The target is an ABM domain-containing protein from Alphaproteobacteria.

Target sequence: MKKLSIIRFKPKPEHYGEFVKSLKHFISLPDRKGIVDSFIMTKDEEVFSIVVRHADQLESDSKQGVEYLNTVRHMLQEYNEIDRHTIPLTGDLVE

Starting antibody Fv, numbered sequentially along each chain: VH: QVQLQESGPGLVKPSETLSLTCTVSGYSTPSDAHQNWIRQPFGKGLEWMGYIYLSGSTGFNPSLKNRVTISRDTSKNQFSLKLSSVTAADTAVYYCARSNADDSGFYWGQGTTVTVSS VL: DIQMTQSPSSLSASVGDRVTITCRASQDIQRNLNWYQQKPGKAPKLLIYYTDYLASGVPSRFSGSGSGTDYTFTISSLQPEDIATYFCQQALDPPETFGGGTKLEIK

The predicted pose of the binder on its target:
């Protein structure tokens, strides 16, 4: 079974381009198991990482994602008091 | 803003099952999270009990010796704790808590006191 | 399981003092370390995540540092409202574990 995740980021304006480049590099890394497809979308001030993964790889790949996030938090704005630097949403892929 | 509210009996008899529910409300943007139970015996430290994830997968503290069950009812925005075979040592404040995917930090409910006594 | 050893267990200081609390993990936790404040009768509140990031709305007198197994929480100038118990928490691997807590009092 496949899952689709949409992970939202809000880069600081002065780091926007640098962040997008960093994210492109991260999604191209060959050691991310279980990735079926990956896309980046921009809209207004936000950047969206869209990833399709096998369900049994979701937790392990999400851990790799957090490890990456920890290297780029200085480029990001916080969303609110509950969410920090990301708003992730995951659901079932309908094919 | 997100609110987590614990509910359930404040008094449970020894050897019975402690059962609590956490109701999650007020969240305007859907977001992935682990739903956790954490307890604090009076005057003591915090003990993580377990979580349930959006996939339905669960994880539990081995120190609780398989006495813990965590389940969710997504139609009611609720998740539940069952702790079996309780003793006086299980008397504590019980918190439900949300942890987001990005830092595993906890956002806590208000807590509810459960006393195990005859 | 990753054990967290927090010290001191209690601390008394004057308003304006610099306060330092330490946590040691039983293995490398790769900076996955959070700090909480718990006021009497209240649930813990996240102050610092991933070693040194302040949670939203947390005053700048609070800070964190460390790496590997050794982590430090600092209040640069103690205020009366900082009376609380402070906990560290490792966030690397389940079971999530907490330090034993440090009860902070004002002289």
């Amino acid at each position: 079974m496949k899952k689709l995740s949409i992970i939202r980021f809000k880069p600081k304006p002065e780091h926007y381009g640098e962040f997008v480049k960093s994210l492109k590099h991260f999604i191209s890394l060959p050691d991310r198991k279980g990735i079926v497809d990956s896309f980046i979308m921009t809209k207004d001030e936000e950047v969206f990482s869209i990833v399709v993964r096998h369900a049994d790889q979701l937790e392990s790949d999400s851990k790799q994602g957090v490890e990456y996030l920890n290297t780029v938090r200085h480029m990001l704005q916080e969303y609110n008091e509950i969410d920090r630097h990301t708003i992730p949403l995951t659901g079932d892929l309908v094919e | 803003q997100v609110q987590l509210q614990e509910s359930g009996p404040g008094l449970v008899k020894p050897s019975e099952t402690l059962s609590l529910t956490c109701t999650v409300s007020g969240y305007s943007t859907p977001s992935d999270a682990h739903q956790n139970w954490i307890r604090q015996p009076f005057g003591k430290g915090l003990e993580w009990m377990g979580y349930i994830y959006l996939s339905g997968s669960t994880g539990f503290n081995p120190s609780l010796k398989n006495r813990v069950t965590i389940s969710r009812d997504t139609s009611k925005n609720q998740f539940s704790l069952k702790l079996s075979s309780v003793t006086a040592a299980d008397t504590a404040v019980y918190y439900c808590a949300r942890s987001n995917a990005d830092d595993s930090g906890f956002y806590w409910g208000q807590g509810t006191t459960v006393t195990v006594s005859s | 399981d990753i054990q967290m050893t927090q010290s001191p267990s209690s601390l008394s200081a004057s308003v304006g003092d610099r306060v330092t609390i330490t946590c040691r993990a039983s293995q490398d936790i790769q900076r996955n370390l959070n700090w909480y404040q718990q006021k009497p009768g209240k649930a813990p509140k996240l102050l610092i995540y991933y070693t040194d990031y302040l949670a939203s709305g947390v005053p700048s007198r609070f800070s964190g540092s460390g790496s590997g197994t050794d982590y430090t929480f600092t209040i640069s100038s103690l205020q009366p409202e900082d009376i609380a118990t402070y906990f560290c928490q490792q966030a690397l691997d389940p079971p999530e574990t907490f330090g034993g807590g440090t009860k902070l009092e004002i002289k």

The structures and binding effects described here may be plausible, but all are computed, not measured.

## Variant 1: VH Gly59 and VL Tyr53

VH G59K / VL Y53N ranks lower than the parent sequence. In CDR-L2, VL Tyr53 lies against target Arg73 and His85, whereas the smaller asparagine only grazes Arg73. VH position 59 makes no stable contact as either residue. The lost ring is the likelier cause, though the swaps are not separated.

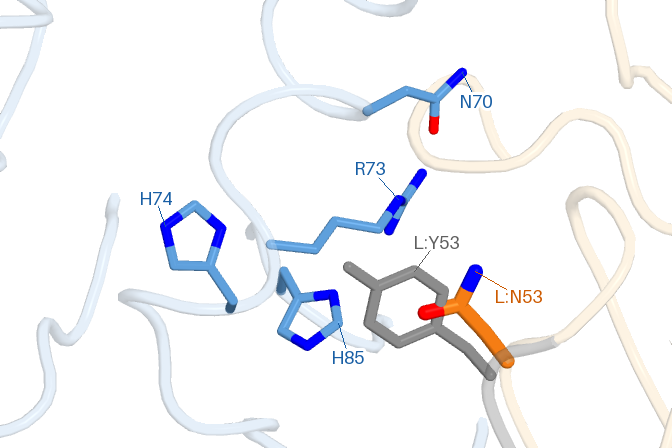
VL Y53N near target Arg73 and His85, with the old side chain gray, the new one orange and target residues blue. In every panel, a dashed line is a polar contact in that particular model; the text counts only contacts that most of the models share.

## Variant 2: VH Asp32

Predicted binding is reduced by VH D32E. This CDR-H1 aspartate sits along the target strand from Pro88 to Thr90, pairing backbones with Pro88 and hydrogen-bonding to Thr90's side chain and backbone. Glutamate reaches target Ser5 and forms a salt bridge with target Arg53, but loses the backbone bonds and the Leu89 contact. A close fit to the strand seems to matter more than extra reach.

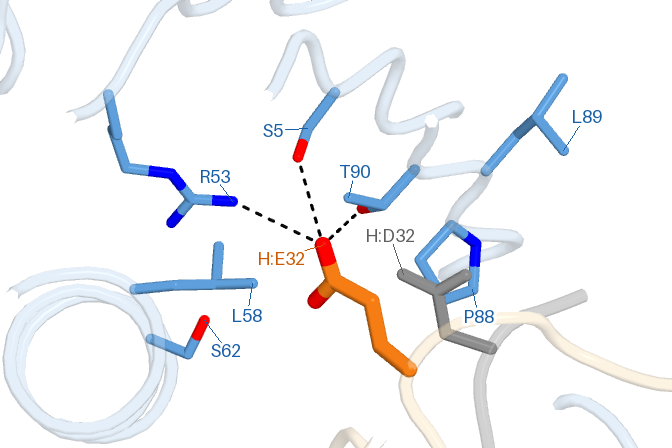
VH D32E with target Ser5, Arg53 and Pro88 to Thr90.

## Variant 3: VH Asp32, VH Tyr51 and VL Tyr53

VH D32N/Y51T / VL Y53R underperforms badly in silico. The swaps remove the charge beside the target strand, shrink a CDR-H2 residue that brushes target Glu59, and put a positive charge where a ring met target Arg73. No reliable pose emerges, so the new contacts are unknown.

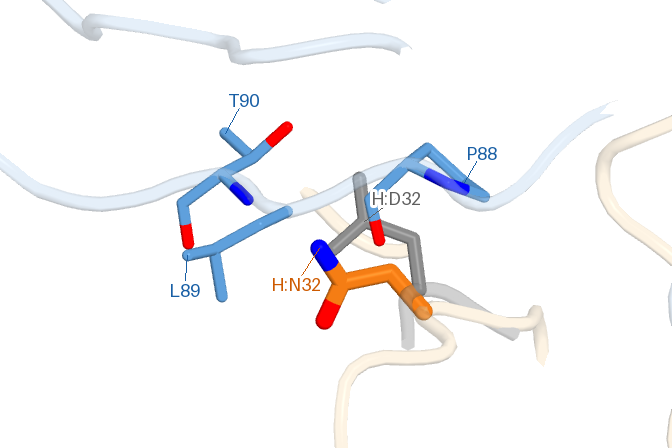
VH D32N with target Pro88, Leu89 and Thr90.

## Variant 4: VL Tyr49 and Leu92

VL Y49P/L92F is far inferior by the score. Framework residue VL Tyr49 rests against target Arg73, Arg84 and His85 and hydrogen-bonds to Glu78, while VL Leu92 in CDR-L3 hardly meets target Lys63. Proline lacks both ring surface and hydroxyl, a plausible cause, but the complex is too uncertain to confirm it.

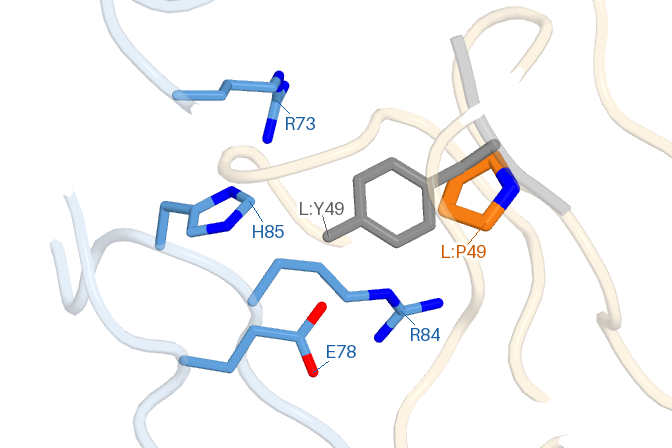
VL Y49P laid onto the earlier pose, with target Arg73, Glu78, Arg84 and His85.

## Variant 5: VH Ser55, VH Ser57 and VL Arg31

With VH S55E/S57I / VL R31K, predicted binding is improved. In CDR-H2, VH Ile57 trades serine's hydrogen bond to target Glu59 for a glancing touch on Leu58 and Glu59. The other swapped positions have no lasting contacts, although VH Pro30 now meets target Leu89. These changes do not clearly explain the gain. The variant becomes the parent sequence.

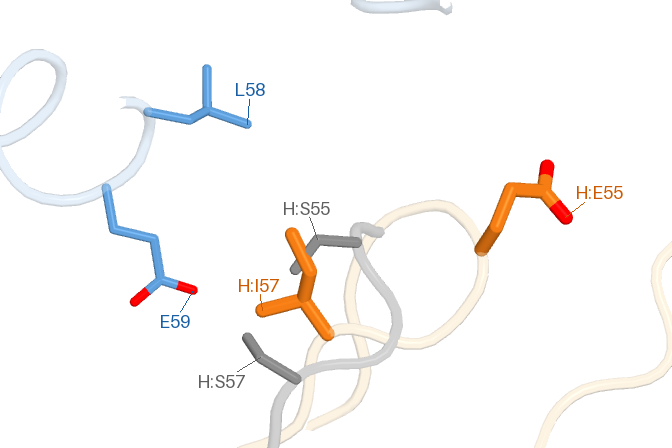
VH S57I and S55E with target Leu58 and Glu59.

## Variant 6: VH Leu54, VL Tyr49 and VL Tyr53

VH L54Q / VL Y49Q/Y53W ranks much lower. VH Gln54 adds hydrogen bonds to target Lys3 and the Thr90 backbone, and VL Trp53 extends its packing to target Arg84. VL Gln49 hydrogen-bonds to Arg84 but gives up tyrosine's packing and its bond to target Glu78. That loss may outweigh the additions.

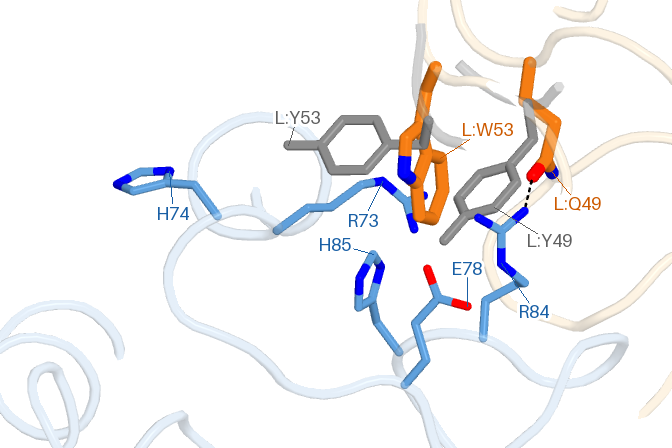
VL Y53W and Y49Q with target Arg73, Glu78, Arg84 and His85.

## Variant 7: VH Asp32 and Ile57

Predicted binding is sharply reduced for VH D32L/I57W. Leucine cannot make aspartate's side-chain hydrogen bonds with target Thr90, and tryptophan adds bulk near target Leu58 and Glu59. Either could be responsible, and the model gives no dependable pose.

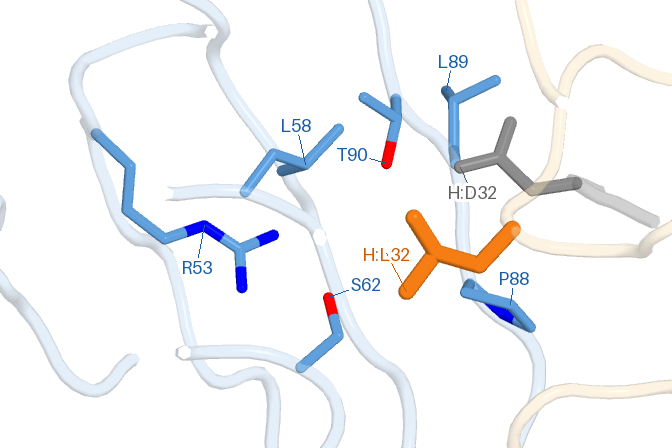
VH D32L with target Arg53 and Pro88 to Thr90.

## Variant 8: VH Asn100

VH N100T leaves predicted binding essentially unchanged. This CDR-H3 asparagine hydrogen-bonds to the backbone of target Ile82 and Asp83. Threonine instead packs against Ile82 and Arg84, while neighboring VH Ala101 pairs backbones with Ile82, perhaps compensating. The swap is not kept.

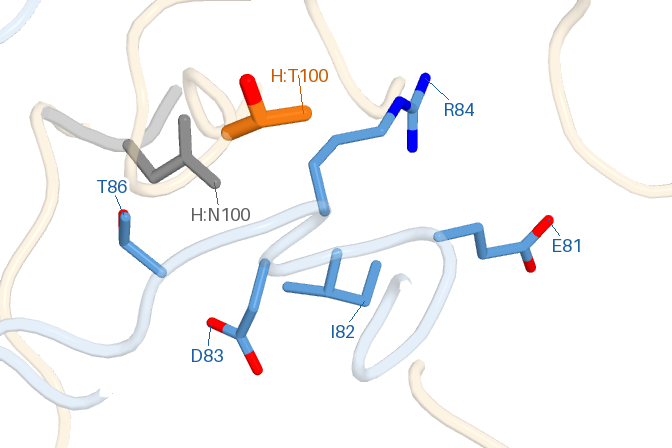
VH N100T with target Glu81 to Arg84 and Thr86.

## Variant 9: VH Thr29, VL Tyr50 and VL Leu92

VH T29V / VL Y50D/L92T underperforms the parent sequence in silico. VL Asp50 forms a salt bridge with target Arg73 in place of tyrosine's packing on Asn70. VH Val29 loses contact with target Ile87, and VL Thr92 lacks the earlier backbone hydrogen bond to target Lys63. The new charge pair apparently cannot cover these losses.

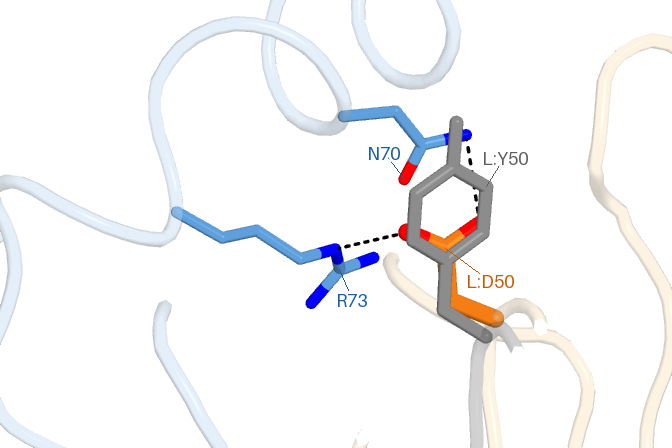
VL Y50D with target Asn70 and Arg73.

## Variant 10: VL Tyr53

On its own, VL Y53Q ranks lower. Glutamine only skims target Arg73 and His85, and contacts elsewhere hold steady. This isolates the tyrosine's contribution: its flat ring probably suits the planar arginine and histidine groups better than a flexible amide does.

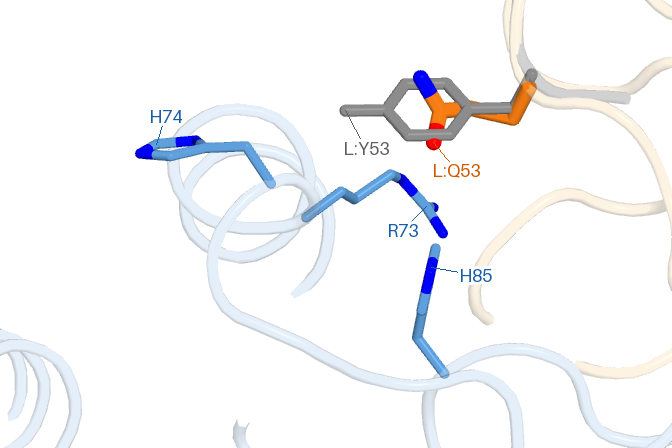
VL Y53Q with target Arg73, His74 and His85.

## Variant 11: VH Pro30

VH P30A ranks about level with the parent sequence. Alanine loses proline's contact with target Leu89, and VH Asp32 no longer pairs backbones with Pro88. Meanwhile, VH Tyr53 gains packing on target Glu59 and VH Arg98 bonds to the Ile82 backbone. The proline contact looks dispensable, but the swap is not adopted.

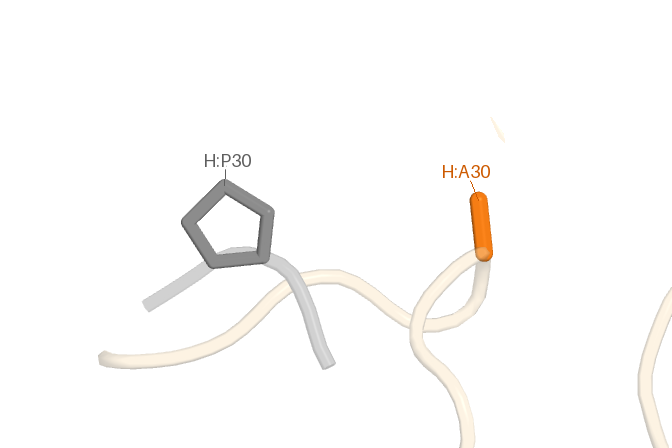
VH P30A, with the old binder laid onto the new pose and no target residue near enough to draw.

## Variant 12: VH Asp32, Ile57 and Tyr107

By the score, VH D32I/I57V/Y107E is markedly inferior. VH Ile32 touches target Thr90 without any of aspartate's hydrogen bonds, and VH Val57 stays peripheral. VH Glu107 still meets target Ile82, but brings negative charge near an acidic loop, and the salt bridge from VH Arg98 to target Asp83 disappears. Both sites may contribute.

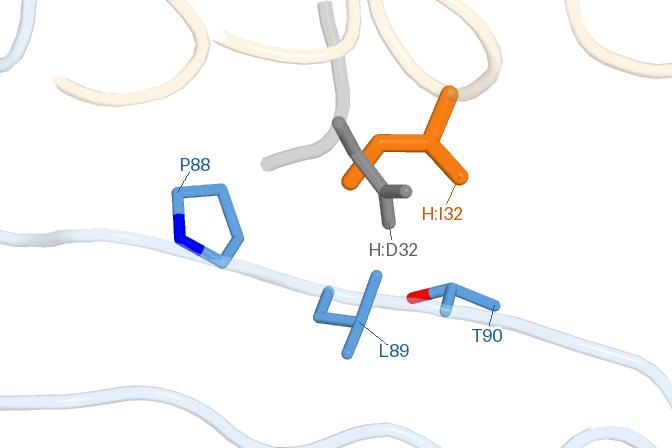
VH D32I with target Pro88, Leu89 and Thr90.

## Variant 13: VH Ala101 and VL Ala55

VH A101W / VL A55L outperforms the parent sequence in silico. In CDR-H3, VH Ala101 scarcely reaches target Val66, whereas tryptophan covers helix residues Gly65, Val66 and Leu69 as well as Thr86. Glycine's lack of a side chain probably leaves room for the ring. In CDR-L2, VL Leu55 adds packing on target Glu81 and Arg84 where alanine had none. Both swaps plausibly help, and both carry forward.

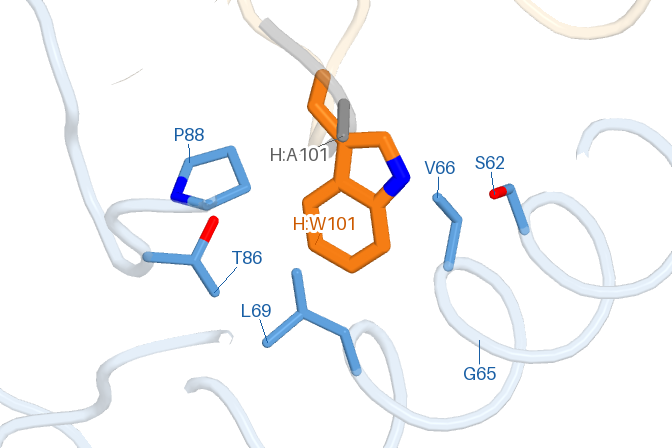
VH A101W with target Ser62, Gly65, Val66, Leu69, Thr86 and Pro88.

## Variant 14: VH Ser31

VH S31W improves predicted binding. Serine lies against target Ile87 and Pro88, yet tryptophan makes no consistent target contact. Instead, VH Tyr27 settles against target Asp83 and VH Trp101 reaches Ser62, while the Pro88 backbone pairing is lost. Any benefit seems indirect, perhaps through a shift in CDR-H1. This is the new parent sequence.

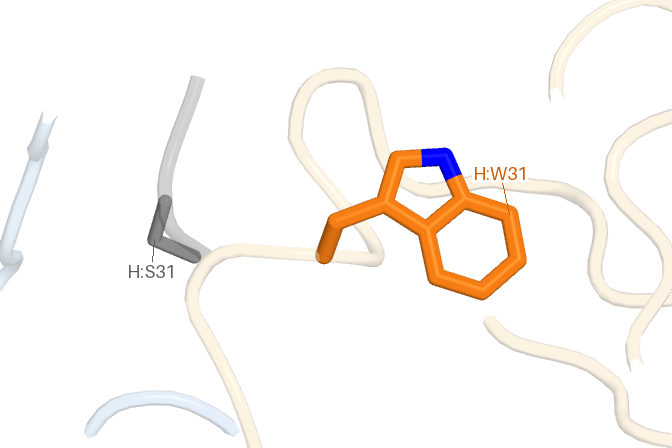
VH S31W, with the old binder laid onto the new pose and no target residue near enough to draw.

## Variant 15: VL Tyr49 and Asp93

VL Y49N/D93G ranks far lower. VL Asn49 hydrogen-bonds to target Arg84 but loses tyrosine's packing and its bond to Glu78. VL Gly93 removes the CDR-L3 salt bridge to target Lys63. Their separate costs are unknown.

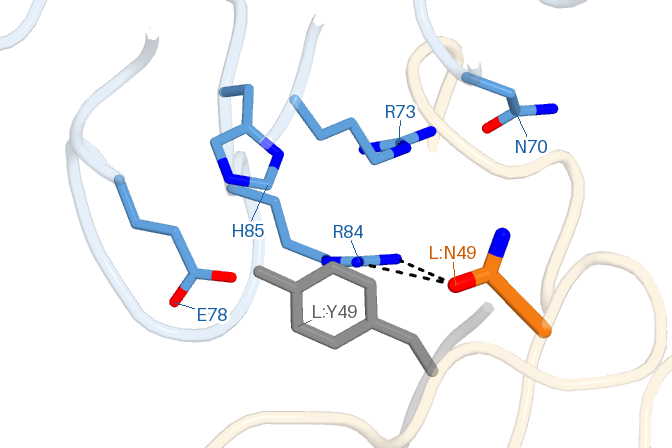
VL Y49N with target Arg73, Glu78, Arg84 and His85.

## Final design and target preferences

Variant 14 is the best overall, carrying VH S31W/S55E/S57I/A101W and VL R31K/A55L. It ranks far higher than the start and has a confidently modelled interface.

Final sequence: VH: QVQLQESGPGLVKPSETLSLTCTVSGYSTPWDAHQNWIRQPFGKGLEWMGYIYLEGITGFNPSLKNRVTISRDTSKNQFSLKLSSVTAADTAVYYCARSNWDDSGFYWGQGTTVTVSS VL: DIQMTQSPSSLSASVGDRVTITCRASQDIQKNLNWYQQKPGKAPKLLIYYTDYLLSGVPSRFSGSGSGTDYTFTISSLQPEDIATYFCQQALDPPETFGGGTKLEIK

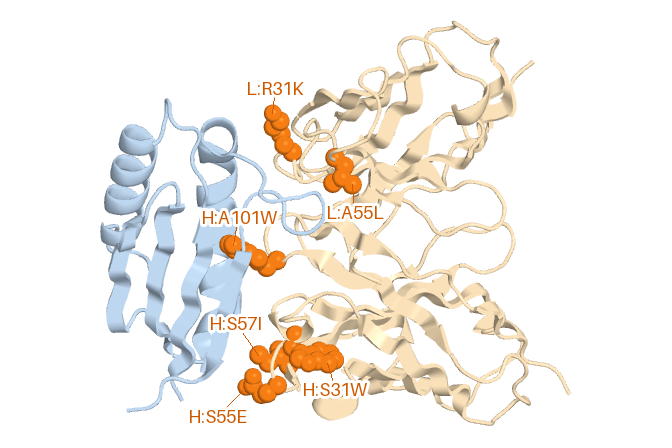
The final complex, with the target pale blue, the binder pale orange and side chains that differ from the start as orange spheres.

The predictions favor aromatic rings against the target's Arg73, Arg84 and His85. VL Tyr53 beats glutamine directly, and every variant replacing VL Tyr49, whose hydroxyl reaches target Glu78, fares much worse, though always alongside other swaps. They also favor a short acidic residue at VH 32 beside target Thr90, where even glutamate ranks lower.

Added bulk appears welcome where alanine leaves space. The pair that ranks higher places tryptophan at VH 101, over target Gly65 and Val66, and leucine at VL 55, against target Arg84.

The final model also matches charges: VH Arg98 with target Asp83, VH Asp103 with Arg84, VH Glu55 with Lys3, and VL Asp93 with Lys63. VH Val2 and Tyr107 cover target Ile82, and VH Asp102 bonds to target Arg73 and Thr86. Most of these are not tested individually. VH positions 30 and 100 each tolerate a modest swap.

The predictions argue against replacing the VL interface tyrosines with smaller polar residues, putting hydrophobic side chains at VH 32, or trading a close existing fit for a new salt bridge.